# Reading a nanobody's interface with NifW

Here is our target, the nitrogenase-stabilizing protein NifW from Exiguobacterium: MDKSYFEGHEALIADVYRSFTRQFHALPTHRRTKRQLRNLAFSVIRQARPTYEERTVLYAYFAEFFRAVEEGQDEEIAFYKQIAQ

And here is our starting nanobody: EVQLVESGGGLVQPGGSLTLSCAASGSTFSDYDFAWYRQAPGKKRELVAGIDDDGSAHYMDSVKGRFTISRDNAKNSVYLQMNSLRAEDTAVYYCAAFYPDRDDFLFYWGQGTLVTVSS

Co-folded model of the target and the binder:
Amino acid sequence: MDKSYFEGHEALIADVYRSFTRQFHALPTHRRTKRQLRNLAFSVIRQARPTYEERTVLYAYFAEFFRAVEEGQDEEIAFYKQIAQ
Amino acid sequence: EVQLVESGGGLVQPGGSLTLSCAASGSTFSDYDFAWYRQAPGKKRELVAGIDDDGSAHYMDSVKGRFTISRDNAKNSVYLQMNSLRAEDTAVYYCAAFYPDRDDFLFYWGQGTLVTVSS
């Protein structure tokens, strides 16, 4: 639980998460599978053309976010969404 | 699931050397990217070096030429060779693992190992 790792990267995370959310909502509901969500996250990260350091931050963010969602950890989900605002 | 255990930290004089190790347990070590981070007192955790699953190494400017990251897939281990150590290298060093795959998007931290560079 090293959430301080994201400090200083909030703007980067917000930009990429916004693109992820926008493109997610553009998907037909039946194509919103677990696999498609991860493919989308990978795609939006690549589209941001991150530095190596930025890529590691974004990978960590989406990994933690998806874990929280799959485990139904509502407080963690809210935390990760708040970082991305 | 992956568990990471760092070791090799200690007290060393400026100009000295240390080798940090990160032992990984769990599934498919060879598919993961790894990185070393460090956190000095009162500072944010910062990237130091990374190594991709294909063995490609990446270094931050502050350590380039002094530190070498490597991996041994047979031993499920990642190493950080630190040479020409300076006082500003004093920090807790953390190993991290990344598995950004389309079916899984995974990230793990270790517990950290303390490196103190002081005369």
């Amino acid at each position: 639980m090293d959430k301080s790792y994201f400090e200083g990267h909030e703007a980067l995370i917000a930009d990429v998460y916004r693109s992820f959310t926008r493109q997610f909502h553009a998907l037909p509901t039946h194509r919103r599978t677990k696999r498609q969500l991860r493919n989308l996250a990978f795609s939006v990260i690549r589209q941001a053309r991150p530095t190596y350091e930025e890529r590691t931050v974004l990978y960590a963010y989406f990994a933690e976010f998806f874990r929280a969602v799959e485990e139904g950890q509502d407080e963690e989900i809210a935390f990760y969404k708040q970082i991305a605002q | 699931e992956v568990q990471l255990v760092e070791s090799g930290g200690g007290l060393v004089q400026p100009g000295g050397s240390l080798t940090l190790s990160c032992a990984a347990s769990g599934s498919t070590f060879s598919d993961y990217d790894f990185a070393w981070y460090r956190q000095a007192p009162g500072k944010k955790r910062e990237l130091v070096a990374g190594i991709d699953d294909d063995g490609s190494a990446h270094y931050m400017d502050s350590v380039k030429g002094r530190f070498t990251i490597s991996r041994d897939n047979a031993k499920n281990s990642v190493y950080l060779q630190m040479n020409s150590l300076r006082a500003e290298d004093t920090a807790v060093y953390y190993c991290a693992a990344f598995y950004p795959d389309r079916d899984d998007f995974l990230f793990y931290w270790g517990q950290g190992t303390l490196v103190t560079v002081s005369s």

The site is mostly helical, spanning target residues R38 to F66, with a further patch near the N-terminus. Every structure and every effect on binding I describe comes from computation, not experiment. Numbering is sequential along each chain, with no antibody scheme. Each round mutates the best binder so far, the parent sequence.

## Round 1

We begin with D33→L and F105→E. D33 forms a salt bridge with target R55, while F105, in CDR3, sits in a pocket lined by target F42, I45, Y59, F62 and F66. Together, the mutations severely impair predicted binding. No reliable pose emerges, plausibly because we both break a charge pair and bury a carboxylate.

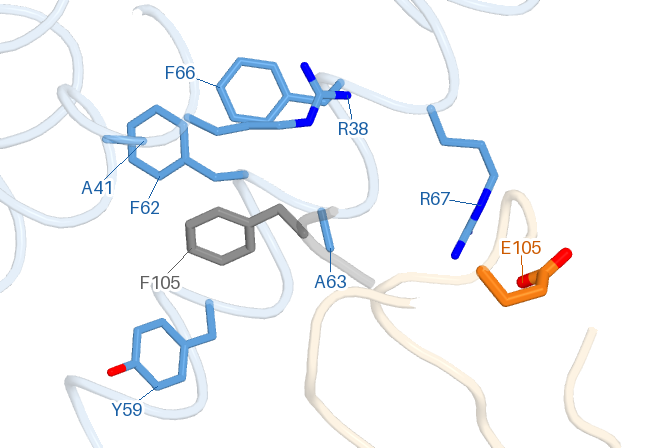
F105→E on the parent's pose near target Y59, F62 and F66, with the old side chain gray, the new orange and the target blue. Each close-up shows one of several predicted models, with close polar atoms joined by dashes; the discussion ignores those that don't recur across predictions.

## Round 2

Next come S56→R and F107→H. S56 has no steady partner; F107 rests on target A60, its backbone hydrogen-bonding to target R67. This variant's modelled hold is far weaker, and its placement uncertain. Histidine may be too polar for that alanine surface.

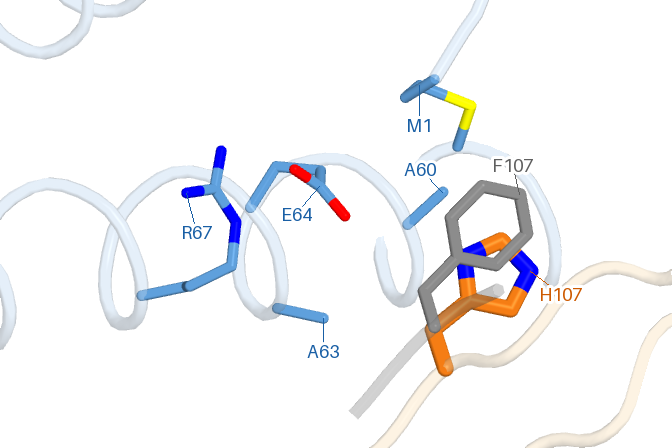
F107→H beside target A60, A63 and R67.

## Round 3

Now consider H58→Y, against target Y52, and Y108→T, which grazes target R67. This binder is predicted to bind far more weakly than the parent sequence. Without a trustworthy pose, the contacts cannot tell us why.

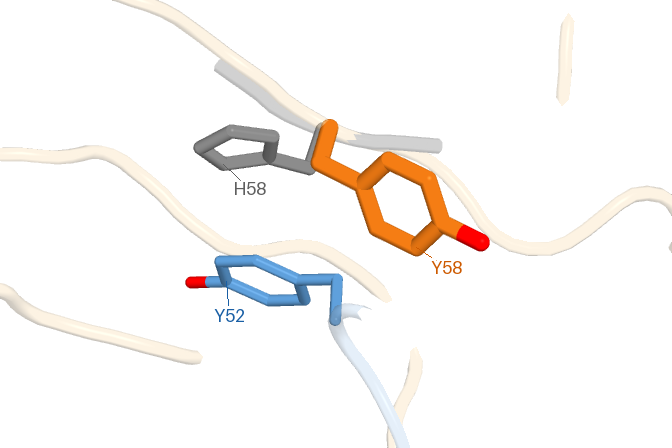
H58→Y beside target Y52.

## Round 4

In CDR3 we try Y99→T and D103→R. Y99 has no steady contact, and D103 pairs with target R35. The mutations improve predicted binding and are carried forward.

T99 brushes target Y59, and R103 sits near the like-charged target R35. Binder D101 gains packing on target F42, while binder P100 and R102 lose their packing. Perhaps a better-seated loop outweighs the lost salt bridge.

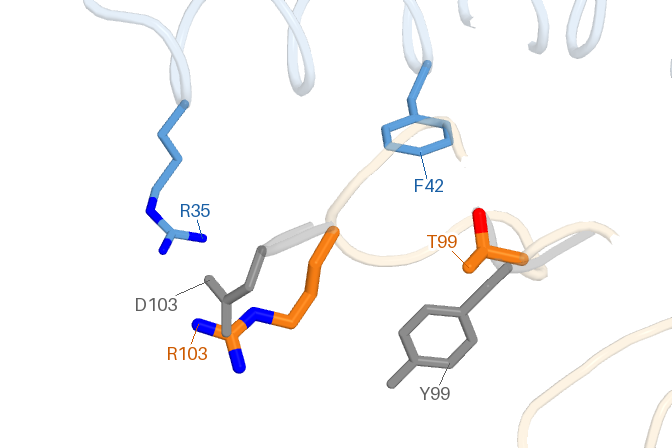
D103→R and Y99→T with target R35 and F42, the old binder laid onto the new pose.

## Round 5

Take R103→I, near target R35; D104→E, at a salt bridge with target R38; and F105→Y, in the pocket. The computed hold is much weaker, with no dependable pose. Burying tyrosine's hydroxyl could be costly, though any of the three might contribute.

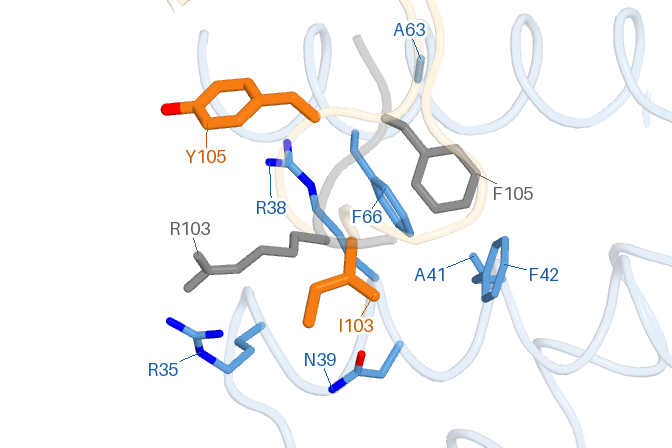
F105→Y and R103→I near target R35, F42 and F66.

## Round 6

We evaluate H58→F and D101→N. H58 lies against target Y52; D101 touches target F42 and pairs with target R46. We expect weaker binding than the parent sequence gives. The pose is unresolved, leaving the cause open.

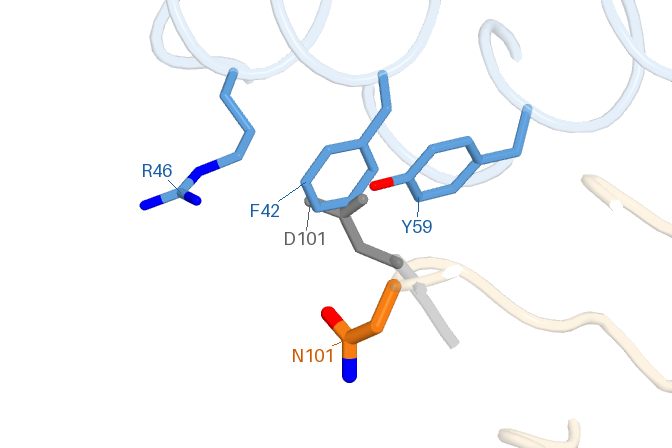
D101→N near target F42, R46 and Y59.

## Round 7

D101→N returns with D54→S, at a position without steady contacts, and F98→M, against target Y59. These mutations improve predicted binding, giving a new parent sequence.

M98 still meets target Y59, while S54 and N101 have no steady partner. Binder P100 now packs against target Y59, and binder R103 against target F42. The salt bridge at 101 appears dispensable, which casts suspicion on H58→F in round 6.

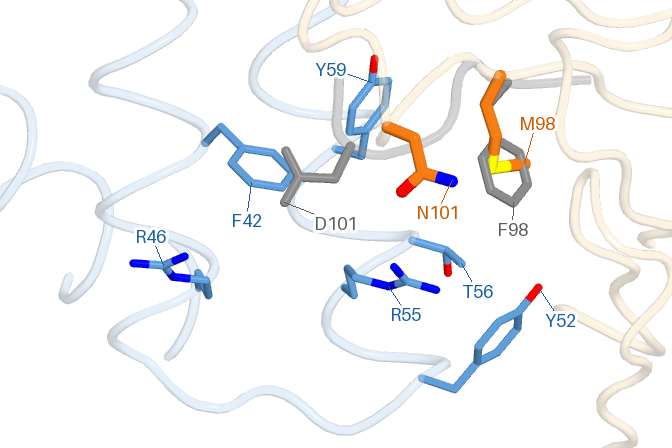
D101→N and F98→M with target F42, R46 and Y59.

## Round 8

Now we combine H58→F, M98→F and T99→Y. H58 touches target Y52; M98 leans on target Y59, to which T99 hydrogen-bonds. The modelled hold is far weaker, and no convincing pose appears. A ring at 99 may crowd the loop, and replacing H58 remains suspect.

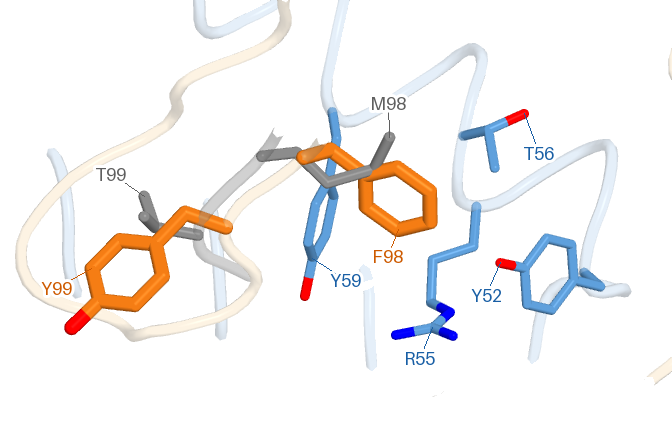
M98→F and T99→Y near target R55, T56 and Y59.

## Round 9

Consider R103→Q, D104→G and L106→Y. R103 lies against target N39 and F42; the other two skim target Y59, with D104 also brushing target R38. This binder is predicted to bind more weakly than the parent sequence.

Q103 has no steady contact, and binder T99 and F105 lose their hydrogen bonds to target Y59. Glycine may loosen the loop, outweighing bonds gained with target R55 and T56.

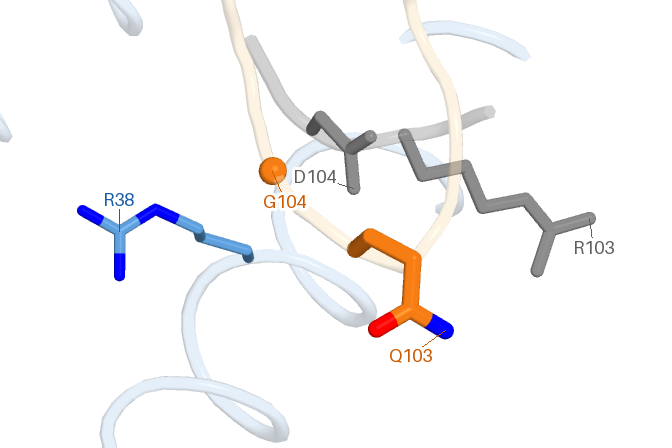
R103→Q and D104→G near target R38, the old binder laid onto the new pose.

## Round 10

What about F105→M, in the pocket, with F107→S, over target A60? They sharply impair computed binding and leave no credible pose. Losing both rings probably removes too much hydrophobic packing.

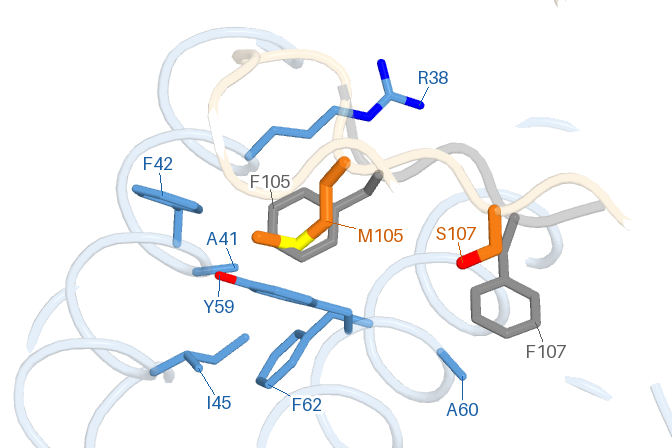
F105→M and F107→S near target F42, A60 and F62.

## Round 11

We pair F105→L in the pocket with I51→V, which grazes target Y52. The predicted hold is essentially unchanged, and we keep the parent sequence.

L105 reaches most of the pocket but misses target A41 and I45. Hydrogen bonds from binder 99 and 105 to target Y59 disappear, while T99 now packs against target F42 and Y59. Leucine seems an adequate hydrophobic substitute here.

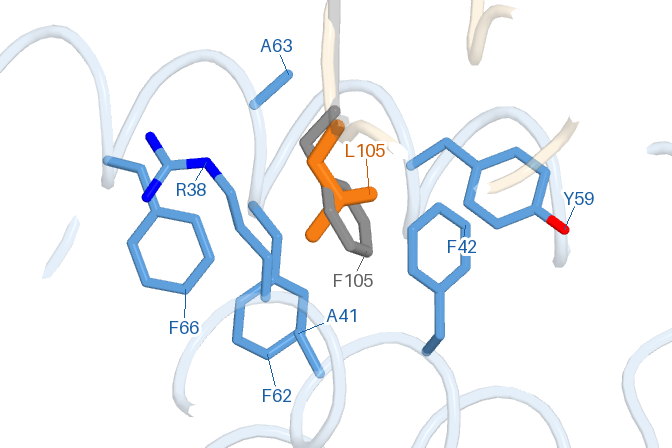
F105→L among target F42, Y59, F62 and F66.

## Round 12

We evaluate F105→L again, now with T99→I; both old residues hydrogen-bond to target Y59. Predicted binding falls far below that of the parent sequence, with no settled pose. Round 11 points us toward the nonpolar isoleucine as the cause, although position 51 also differs.

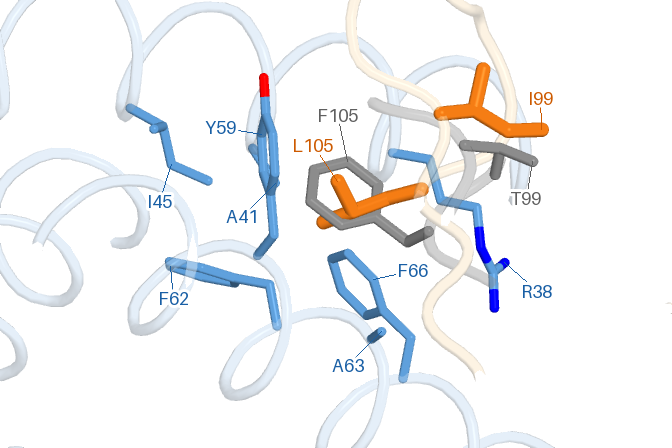
F105→L and T99→I near target Y59, F62 and F66.

## Round 13

Next are M98→F and T99→N, both at contacts with target Y59. They improve modelled binding, and we carry both forward.

F98 spans target T56 and Y59, N99 keeps the backbone hydrogen bond, and binder R103 gains a hydrogen bond to target N39 despite nearing target R46. Broader packing beside a compact polar residue may explain the gain.

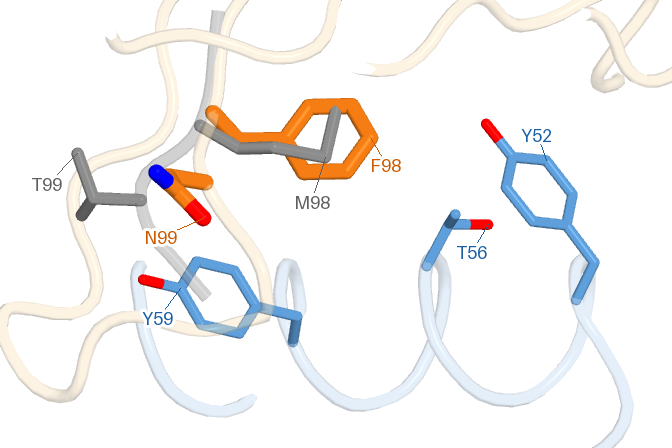
M98→F and T99→N beside target Y52, T56 and Y59.

## Round 14

Now take N101→W and R102→W. N101 brushes target F42 and R55; the R102 backbone bonds to target Y59. This variant's computed hold is far weaker.

W102 meets target F42, but W101 finds no steady partner, and binder F98 and N99 lose their grip on target Y59. Two bulky rings may distort the loop.

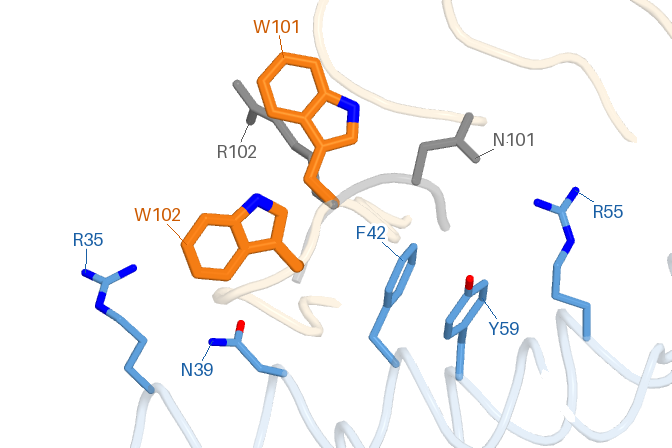
R102→W and N101→W near target F42, R55 and Y59.

## Round 15

We test R102→Y and F105→R. Both old backbones bond to target Y59, and F105 fills the pocket. This binder is expected to bind far more weakly than the parent sequence. It has no reliable pose; as in round 1, the pocket probably resists charge.

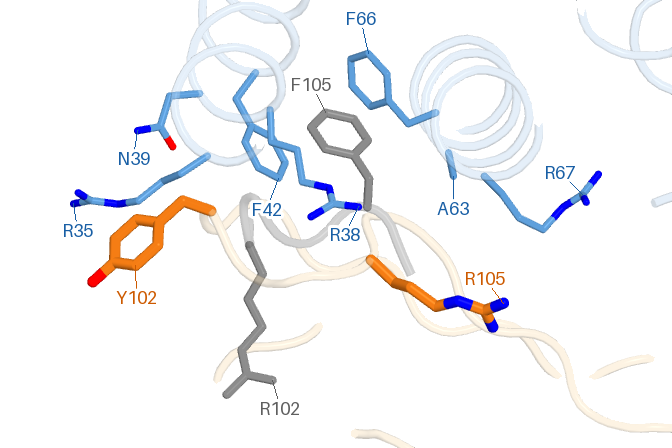
F105→R and R102→Y near target R38, F42 and F66.

## Round 16

Here we try R103→Q, against target N39 and F42, and F105→W, in the pocket. Together they greatly impair predicted binding.

Q103 keeps the packing but loses the hydrogen bond to target N39. W105 retains the pocket contacts and adds a hydrogen bond to the backbone of target R38. Tryptophan may strain the fit, but the contacts do not explain so large a loss.

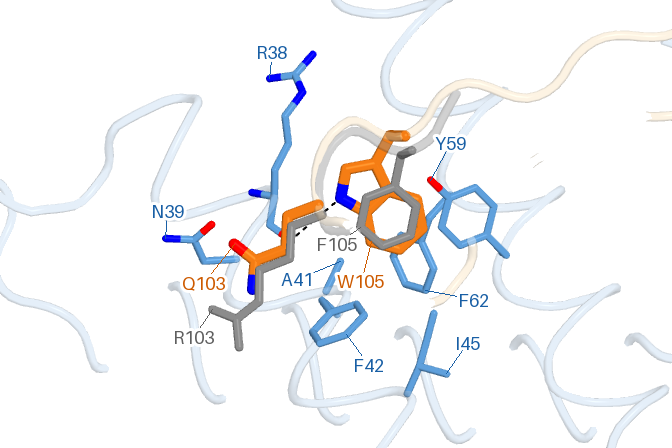
F105→W and R103→Q among target R38, N39, F42 and Y59.

## What this target wants

Our best design comes from round 13: EVQLVESGGGLVQPGGSLTLSCAASGSTFSDYDFAWYRQAPGKKRELVAGIDDSGSAHYMDSVKGRFTISRDNAKNSVYLQMNSLRAEDTAVYYCAAFNPNRRDFLFYWGQGTLVTVSS

It carries D54→S, Y99→N, D101→N and D103→R. It is predicted to bind far better than the start, with moderate confidence in the modelled interface.

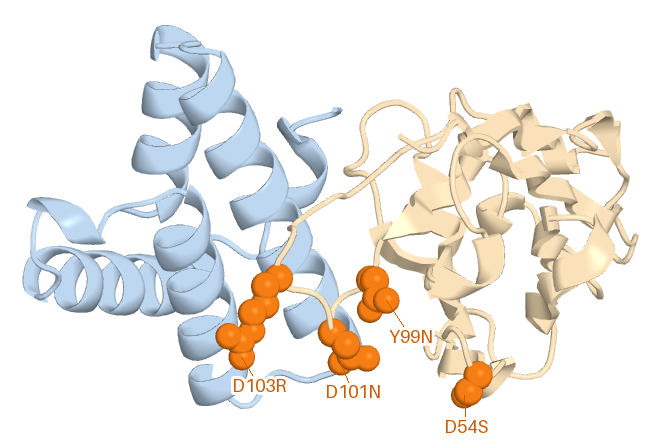
The final complex, target pale blue and binder pale orange, with side chains that differ from the start as orange spheres.

Because mutations always come in groups, our preferences for single positions are inferences. The predictions favor phenylalanine at binder 105, in the target's hydrophobic pocket, with leucine tolerated in one setting. They favor a compact polar residue at 99, within a CDR3 that hydrogen-bonds to target Y59. They also favor hydrophobic side chains at 98 and 107, arginine at 103 against target N39 and F42, and histidine at 58 against target Y52. Binder framework residues Y37, Q39, K44, R45 and W109 cover the target's N-terminus, and L47 meets target Y52 and E53, but these go untested.

The same predictions steer us away from charge or extra bulk at 105, large or greasy residues at 99, polar replacements at 107, and paired tryptophans at 101 and 102.